The starting design was a 113-residue nanobody set against a DUF1934 domain-containing protein, mostly along the target's strands.

Target sequence: MKEVKLKFKSTIKQENDSETFEKEAIAEVEELTSGFRIKYLEDQEIPVKMLIKDQKLIINRGFMPSNYSLLKLELGEKKNCKYVVNNRQMDLTSVTNRLQVTKIDEKTKIEVEYDLFSGLYLVGNYAVSLLFS

Starting nanobody: DVQLVESGGGLVQPGGSLRLSCAASESIRGINELAWYRQGPGEQRELVAVIVLGRITMYADSVKGRFTISRDNAKNMVYLLMSNLRPEDTAVYYCNRNPYRPWGQGTQVTVSS

Structure prediction before any mutation:
């Protein structure tokens, strides 16, 4: 496990509205044979665990079992995801359009673009990039 | 570290309406879930309504069809529109991202004839 500064950029598009957010966190990163395991606190409070491997990105966020989300992203696949609030579960579907890991000059950049659906209803389009050394 | 402040409570007669506000210090678009909770006299705090990813809503059975949660991205506000209020809706109402964060002061709603 290596402690790094994680730079996080997220763009959320819903209908005609779009907004980009930039954040930083101190993260623990473990390099795997074909990916990464990343662990950090979002807003210094919300635990986030990410596993990136073989064109898959799994994000576990929050406080299990009562208030958490499990986002599964796999390039070219529809995946079932869930959001749990106060022990009540909502099921979502992800469609991942891009998932790319680039290493340049000791920096690693992870880029993902995906859509989330509730049934047939498009919740939003998401573009996320993570950068660390 | 998004700060959330509740307002809009007051005294209202049964059958009345009231809109609560939750003001955020930063853009709420980046917050995956925002919820209203309430605590009545001698009761435990309970979930009232939640909005997830700004689009998906859930309600406690006791308020379904009477309360509406919504958000206004331009104003960084989340609202709880309460209609057809009943005495049992009397409580301090709180806005929060999750129940493990510190709670604000809340806003008192009193429904009394």
């Amino acid at each position: 496990m290596k402690e790094v500064k994680l730079k996080f950029k997220s763009t959320i598009k819903q209908e005609n509205d779009s907004e980009t957010f930039e954040k930083e966190a101190i993260a623990e990163v473990e390099e795997l044979t074909s990916g990464f395991r990343i662990k950090y606190l979002e807003d210094q409070e919300i635990p986030v665990k990410m596993l990136i491997k073989d064109q898959k990105l799994i994000i576990n966020r929050g406080f299990m079992p009562s208030n958490y989300s499990l986002l599964k992203l796999e390039l070219g696949e529809k995946k079932n995801c869930k959001y749990v609030v106060n022990n009540r579960q909502m099921d979502l579907t992800s469609v991942t359009n891009r998932l790319q890991v680039t290493k340049i000059d000791e920096k690693t950049k992870i880029e993902v673009e995906y859509d989330l659906f509730s049934g047939l209803y498009l919740v939003g389009n998401y573009a996320v990039s993570l950068l660390f050394s | 570290d998004v700060q959330l402040v509740e307002s809009g409570g007051g005294l209202v007669q049964p059958g009345g309406s009231l809109r609560l506000s939750c003001a955020a210090s930063e853009s709420i678009r980046g917050i995956n879930e925002l919820a209203w909770y309430r605590q009545g006299p001698g009761e435990q705090r309970e979930l009232v309504a939640v909005i997830v990813l700004g689009r998906i809503t859930m309600y406690a059975d006791s308020v379904k069809g009477r309360f509406t949660i919504s958000r206004d991205n331009a104003k960084n506000m989340v609202y709880l529109l309460m209609s057809n209020l009943r005495p049992e809706d009397t409580a301090v109402y709180y806005c929060n991202r999750n129940p493990y964060r510190p709670w604000g002061q809340g806003t008192q709603v009193t429904v009394s004839s």

The binder's CDR2 lay on a largely hydrophobic patch formed by target residues Y83, V85, M90, L92 and V123. CDR1 reached the target's D17, E19 and R61, while CDR3 met its acidic E42, D43 and E45. Numbering runs sequentially along each chain, with no antibody scheme. All structures and binding effects here were predicted by computation, not measured in a laboratory. Each variant was built on the best design so far, the baseline, and compared with it.

## Variant 1: position 101

With R changed to K at position 101 in CDR3, predicted binding stayed about level. Lysine still rested against the target's E45 but lost arginine's salt bridge to it, suggesting that the bridge contributed little. The edit was not kept.

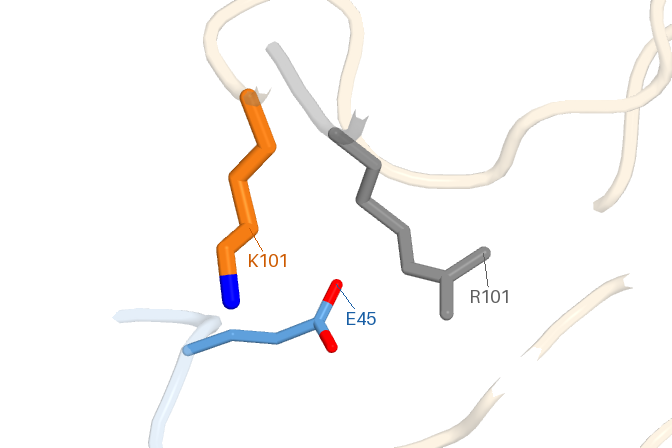
R to K at position 101 beside target E45, with the old side chain gray, the new one orange and the target blue. In every panel, a dashed line is a polar contact in that particular model; the description keeps to bonds found in a majority of the models.

## Variant 2: position 56

The computed verdict on I to W at position 56, in CDR2, was unfavorable. Isoleucine had nestled against target M90, L92, S118 and V123. Tryptophan traded L92 for Y121, and the binder's neighboring R55 lost touch with V123. The large ring may have fitted this patch poorly, and isoleucine stayed.

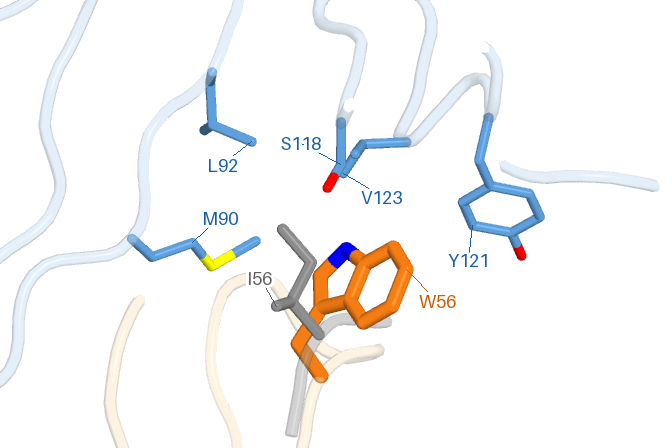
I to W at position 56, with target M90, L92, S118, Y121 and V123.

## Variant 3: position 33

The model suggested that E to R at position 33, in CDR1, severely hindered recognition. Glutamate had formed a salt bridge with target R61 and touched V85. The variant could not be placed reliably and was dropped. Repulsion between the new arginine and R61 is a plausible cause.

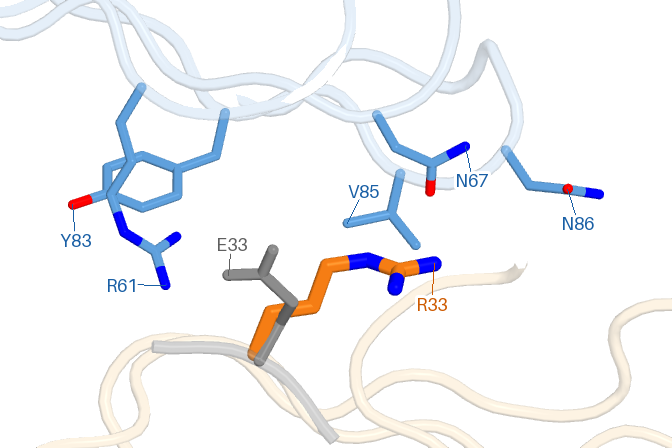
E to R at position 33, laid onto the baseline's pose, with target R61, Y83 and V85.

## Variant 4: positions 32 and 97

With N to W at position 32 and R to Y at position 97, the nanobody was predicted to bind far more weakly than the baseline. In CDR1, position 32 left target R61 for I12 and Y126. In CDR3, tyrosine found no lasting partner where arginine had bridged to target E42 and D43. Either edit could have been responsible, and both were discarded.

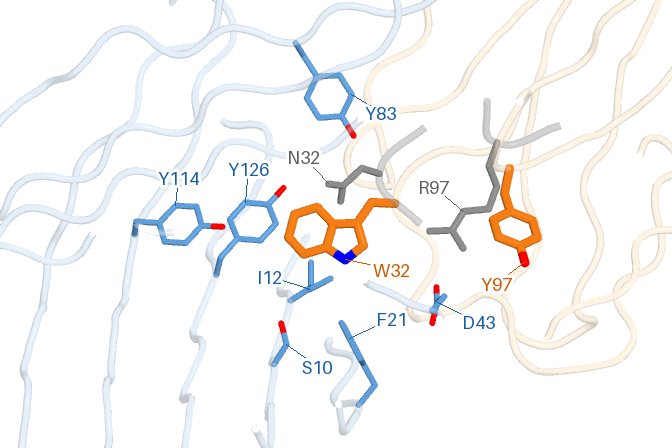
N to W at position 32 and R to Y at position 97, with target I12, D43 and Y126.

## Variant 5: positions 53 and 55

What L to M at position 53 and R to G at position 55 did was sharply reduce modelled binding. In CDR2, leucine had touched target Y83 and V123 and hydrogen-bonded to Q14 through its backbone, while arginine had lain against Q14, Y121 and V123. Methionine reached only I12, glycine held nothing consistently, and the binder shifted. Neither edit was kept.

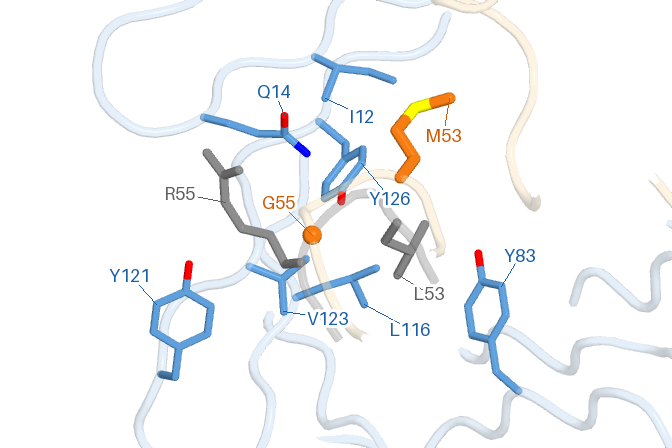
L to M at position 53 and R to G at position 55, with target I12, Q14, Y83, Y121 and V123.

## Variant 6: position 99

When P became L at position 99 in CDR3, expected binding hardly moved. Leucine kept proline's contact with target N67 and added F63, but the binder's Y100 let go of F63 and S66. Gains and losses may have cancelled, and proline remained.

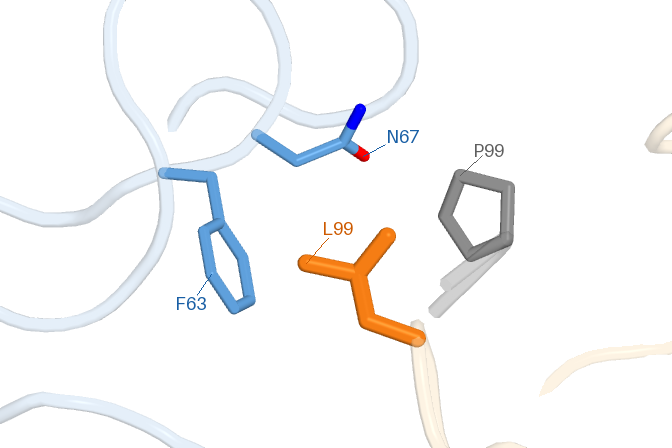
P to L at position 99, with target F63 and N67.

## Variant 7: position 53

For L to W at position 53, the prediction came out unfavorable. Tryptophan preserved leucine's contacts and added target L92, L116 and Y126, while the binder's E33 lost its salt bridge to R61. Accommodating the ring may have cost more than the extra packing returned. Leucine stayed.

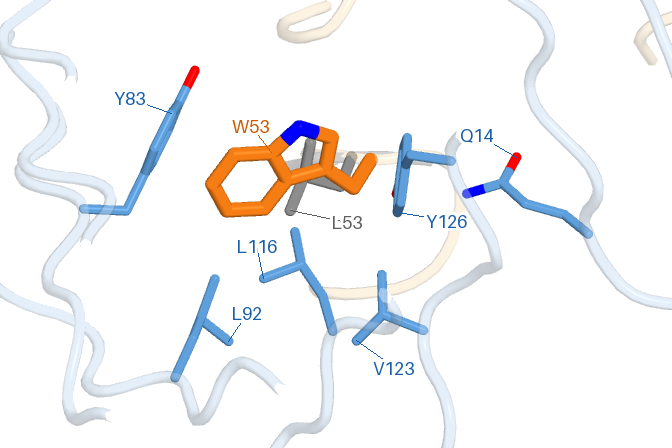
L to W at position 53, with target Q14, Y83, L92, L116, V123 and Y126.

## Variant 8: positions 53 and 56

Modelling indicated that L to P at position 53 with I to N at position 56 greatly impaired recognition. No dependable pose emerged, and the pair was dropped. Both original residues had sat on the target's hydrophobic patch. Proline restricts the backbone and asparagine is polar, so either could have unsettled CDR2.

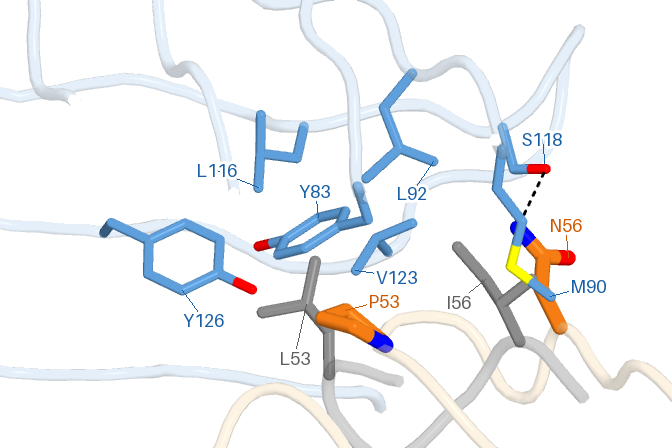
L to P at position 53 and I to N at position 56, with target Y83, M90, L92 and V123.

## Variant 9: positions 53 and 99

Carrying L to F at position 53 and P to E at position 99, the binder was expected to hold more weakly than the baseline. Phenylalanine added packing against target L92 and L116, and glutamate hydrogen-bonded to N67. However, the binder's R55, I56 and Y59 lost contacts with V123, L92 and R88 respectively, hinting at a less well seated CDR2. Neither edit went forward.

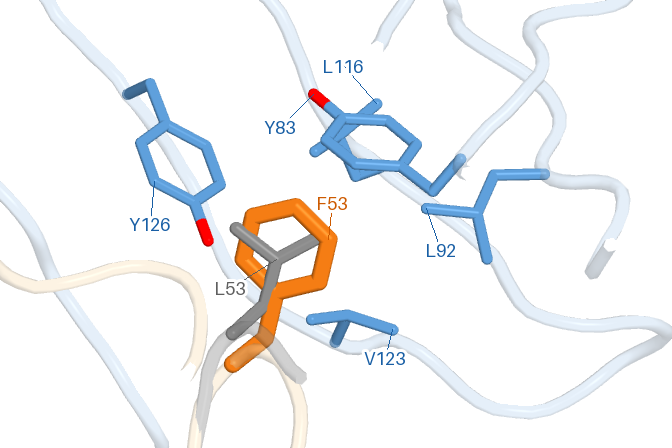
L to F at position 53, with target Y83, L92, L116, V123 and Y126.

## Variant 10: positions 27 and 99

The effect of S to E at position 27 with P to K at position 99 was to lower predicted binding. Serine's hydrogen bond to target E19 disappeared, as did the salt bridge from the binder's R29 to D17. Lysine bonded to target S66 and N86 where proline had touched N67. That acidic strand may have repelled the new glutamate in CDR1, though the edits were not separated. Both were set aside.

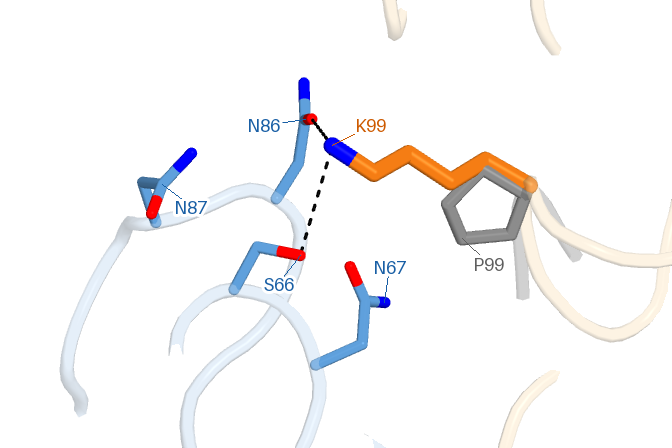
P to K at position 99, with target S66, N67, N86 and N87.

## Variant 11: position 55

With R changed to A at position 55, computed binding stayed about the same. Alanine still touched target Y121 but gave up the hydrogen bond to it, along with packing against Q14 and V123. Arginine's long side chain therefore seemed dispensable, although it remained in the baseline.

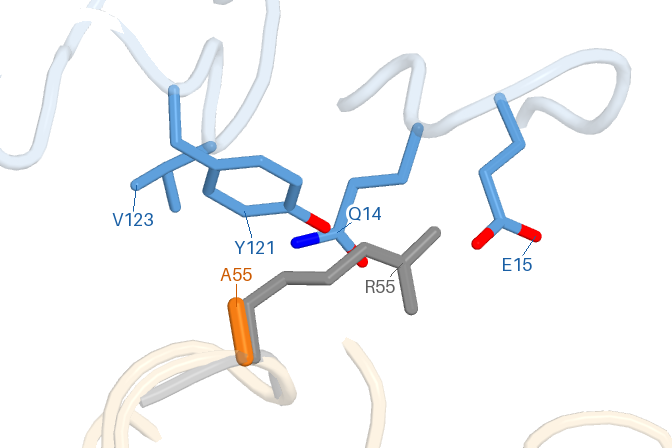
R to A at position 55, with target Q14, E15, Y121 and V123.

## Variant 12: position 101

The computed call on R to Y at position 101 was favorable. Arginine had engaged only target E45, whereas tyrosine lay against D43, E45 and I46 and hydrogen-bonded to D43. A ring with a hydroxyl apparently suited this acidic stretch better than a positive charge did. This variant became the baseline.

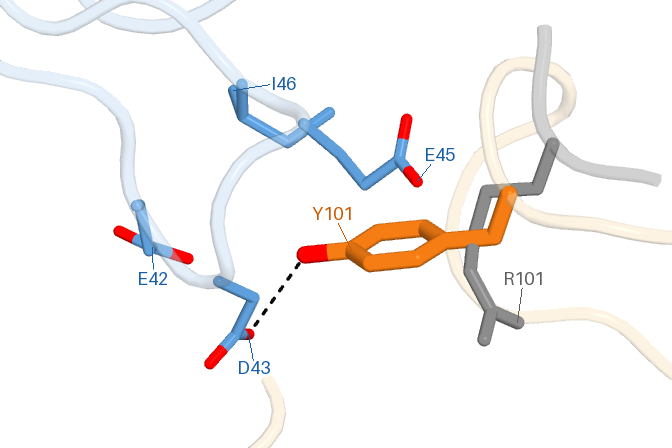
R to Y at position 101, with target E42, D43, E45 and I46.

## Variant 13: position 56

The model suggested that I to S at position 56 hindered recognition. In this baseline, isoleucine touched target M90, L92 and S118, while serine reached only M90. A small polar side chain probably covered too little of the patch, and the edit was dropped.

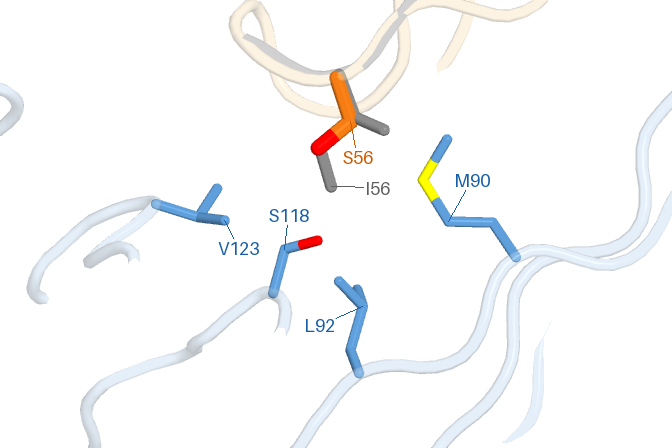
I to S at position 56, with target M90, L92, S118 and V123.

## Variant 14: position 30

With G to R at position 30, in CDR1, the nanobody was predicted to bind about as strongly as the baseline. Glycine had only grazed target I12 and F21. Arginine leaned on F21 but brought its charge near the target's K23, which perhaps offset the packing. Glycine stayed.

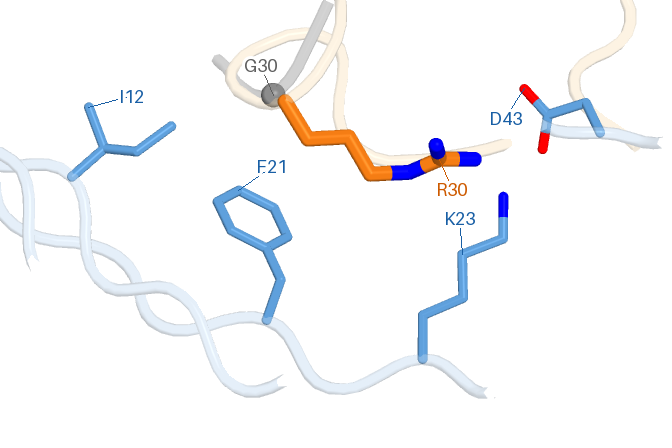
G to R at position 30, with target I12, F21, K23 and D43.

## Variant 15: positions 29 and 56

What R to F at position 29 and I to L at position 56 did was boost modelled binding. In the baseline, R29 formed salt bridges with target D17 and E19. Phenylalanine instead spread across I12, Q14, D17, S18 and E19. Leucine kept target M90 and S118 and exchanged L92 for Y121 and V123. Better packing at either site could explain the gain, and both edits joined the baseline.

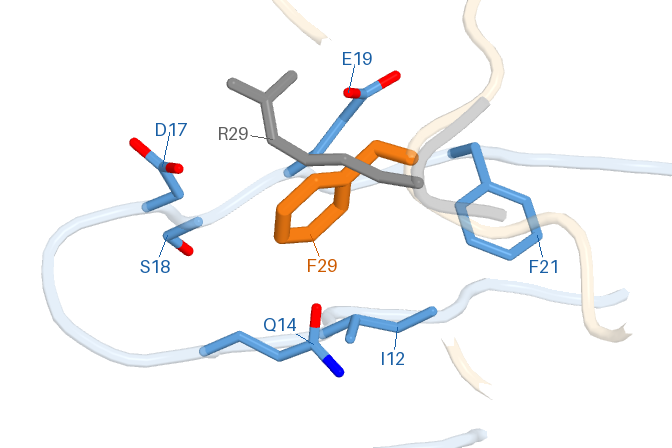
R to F at position 29, with target I12, Q14, D17, S18, E19 and F21.

## Variant 16: position 57

When T became I at position 57 in CDR2, predicted binding went up. Threonine had merely brushed target M90 and isoleucine had no stable partner, so its own contacts did not explain the result. The effect may have been indirect: the binder's E33 gained a hydrogen bond and packing with target Y83, and R55 bonded to the backbone of target L122. The edit was kept.

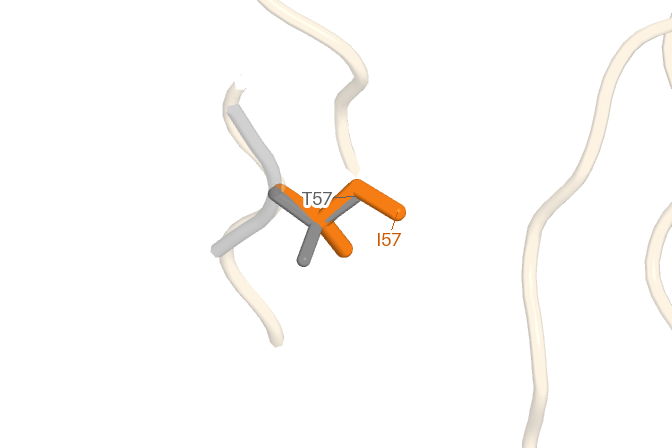
T to I at position 57, with no target residue near enough to draw.

## Variant 17: position 52

For V to M at position 52, in CDR2, the prediction was unfavorable. Methionine retained valine's contacts with target Y83 and M90 and added V85, so the contacts offered no clear reason for the decline. Valine stayed.

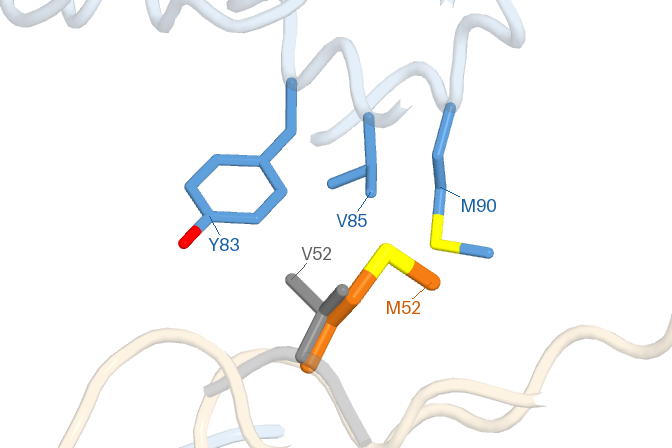
V to M at position 52, with target Y83, V85 and M90.

## What this target wants

Variant 16 was the best design, predicted to bind far better than the start. It carried R to F at position 29, I to L at position 56, T to I at position 57 and R to Y at position 101.

Final nanobody: DVQLVESGGGLVQPGGSLRLSCAASESIFGINELAWYRQGPGEQRELVAVIVLGRLIMYADSVKGRFTISRDNAKNMVYLLMSNLRPEDTAVYYCNRNPYYPWGQGTQVTVSS

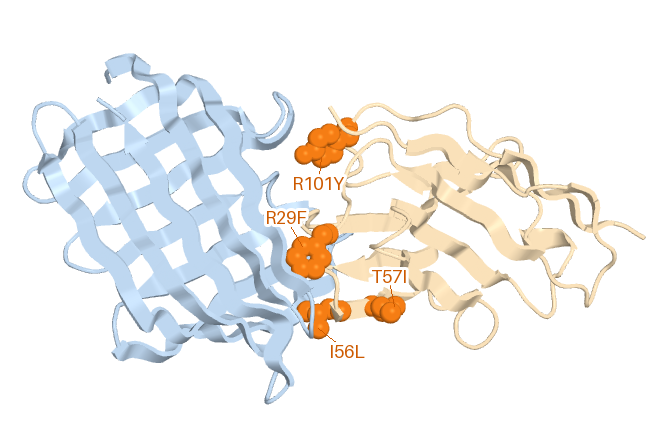
The final complex, with the target pale blue, the binder pale orange and the side chains that differ from the start as orange spheres.

The predictions favored modestly sized aliphatic side chains where CDR2 met the target's Y83, M90 and V123: valine at binder position 52, leucine at 53, and leucine or isoleucine at 56. Isoleucine at 57 helped too, perhaps indirectly. Beyond that patch, they favored tyrosine at 101 against the target's D43, E45 and I46, and phenylalanine at 29 along the strands around I12 and D17, though the latter was tested only alongside leucine at 56. The best design also kept the salt bridges from binder E33 to target R61 and from binder R97 to target D43. Binder positions 30, 55 and 99 tolerated the single edits tried.

The predictions argued against reversing the charge at 33, lengthening 52 to methionine, putting tryptophan at 53 or 56, or making 56 small and polar. Paired edits that replaced N32 and R97, or brought proline or glycine into CDR2, were especially costly. Touching more of the target was not enough by itself to improve predicted binding.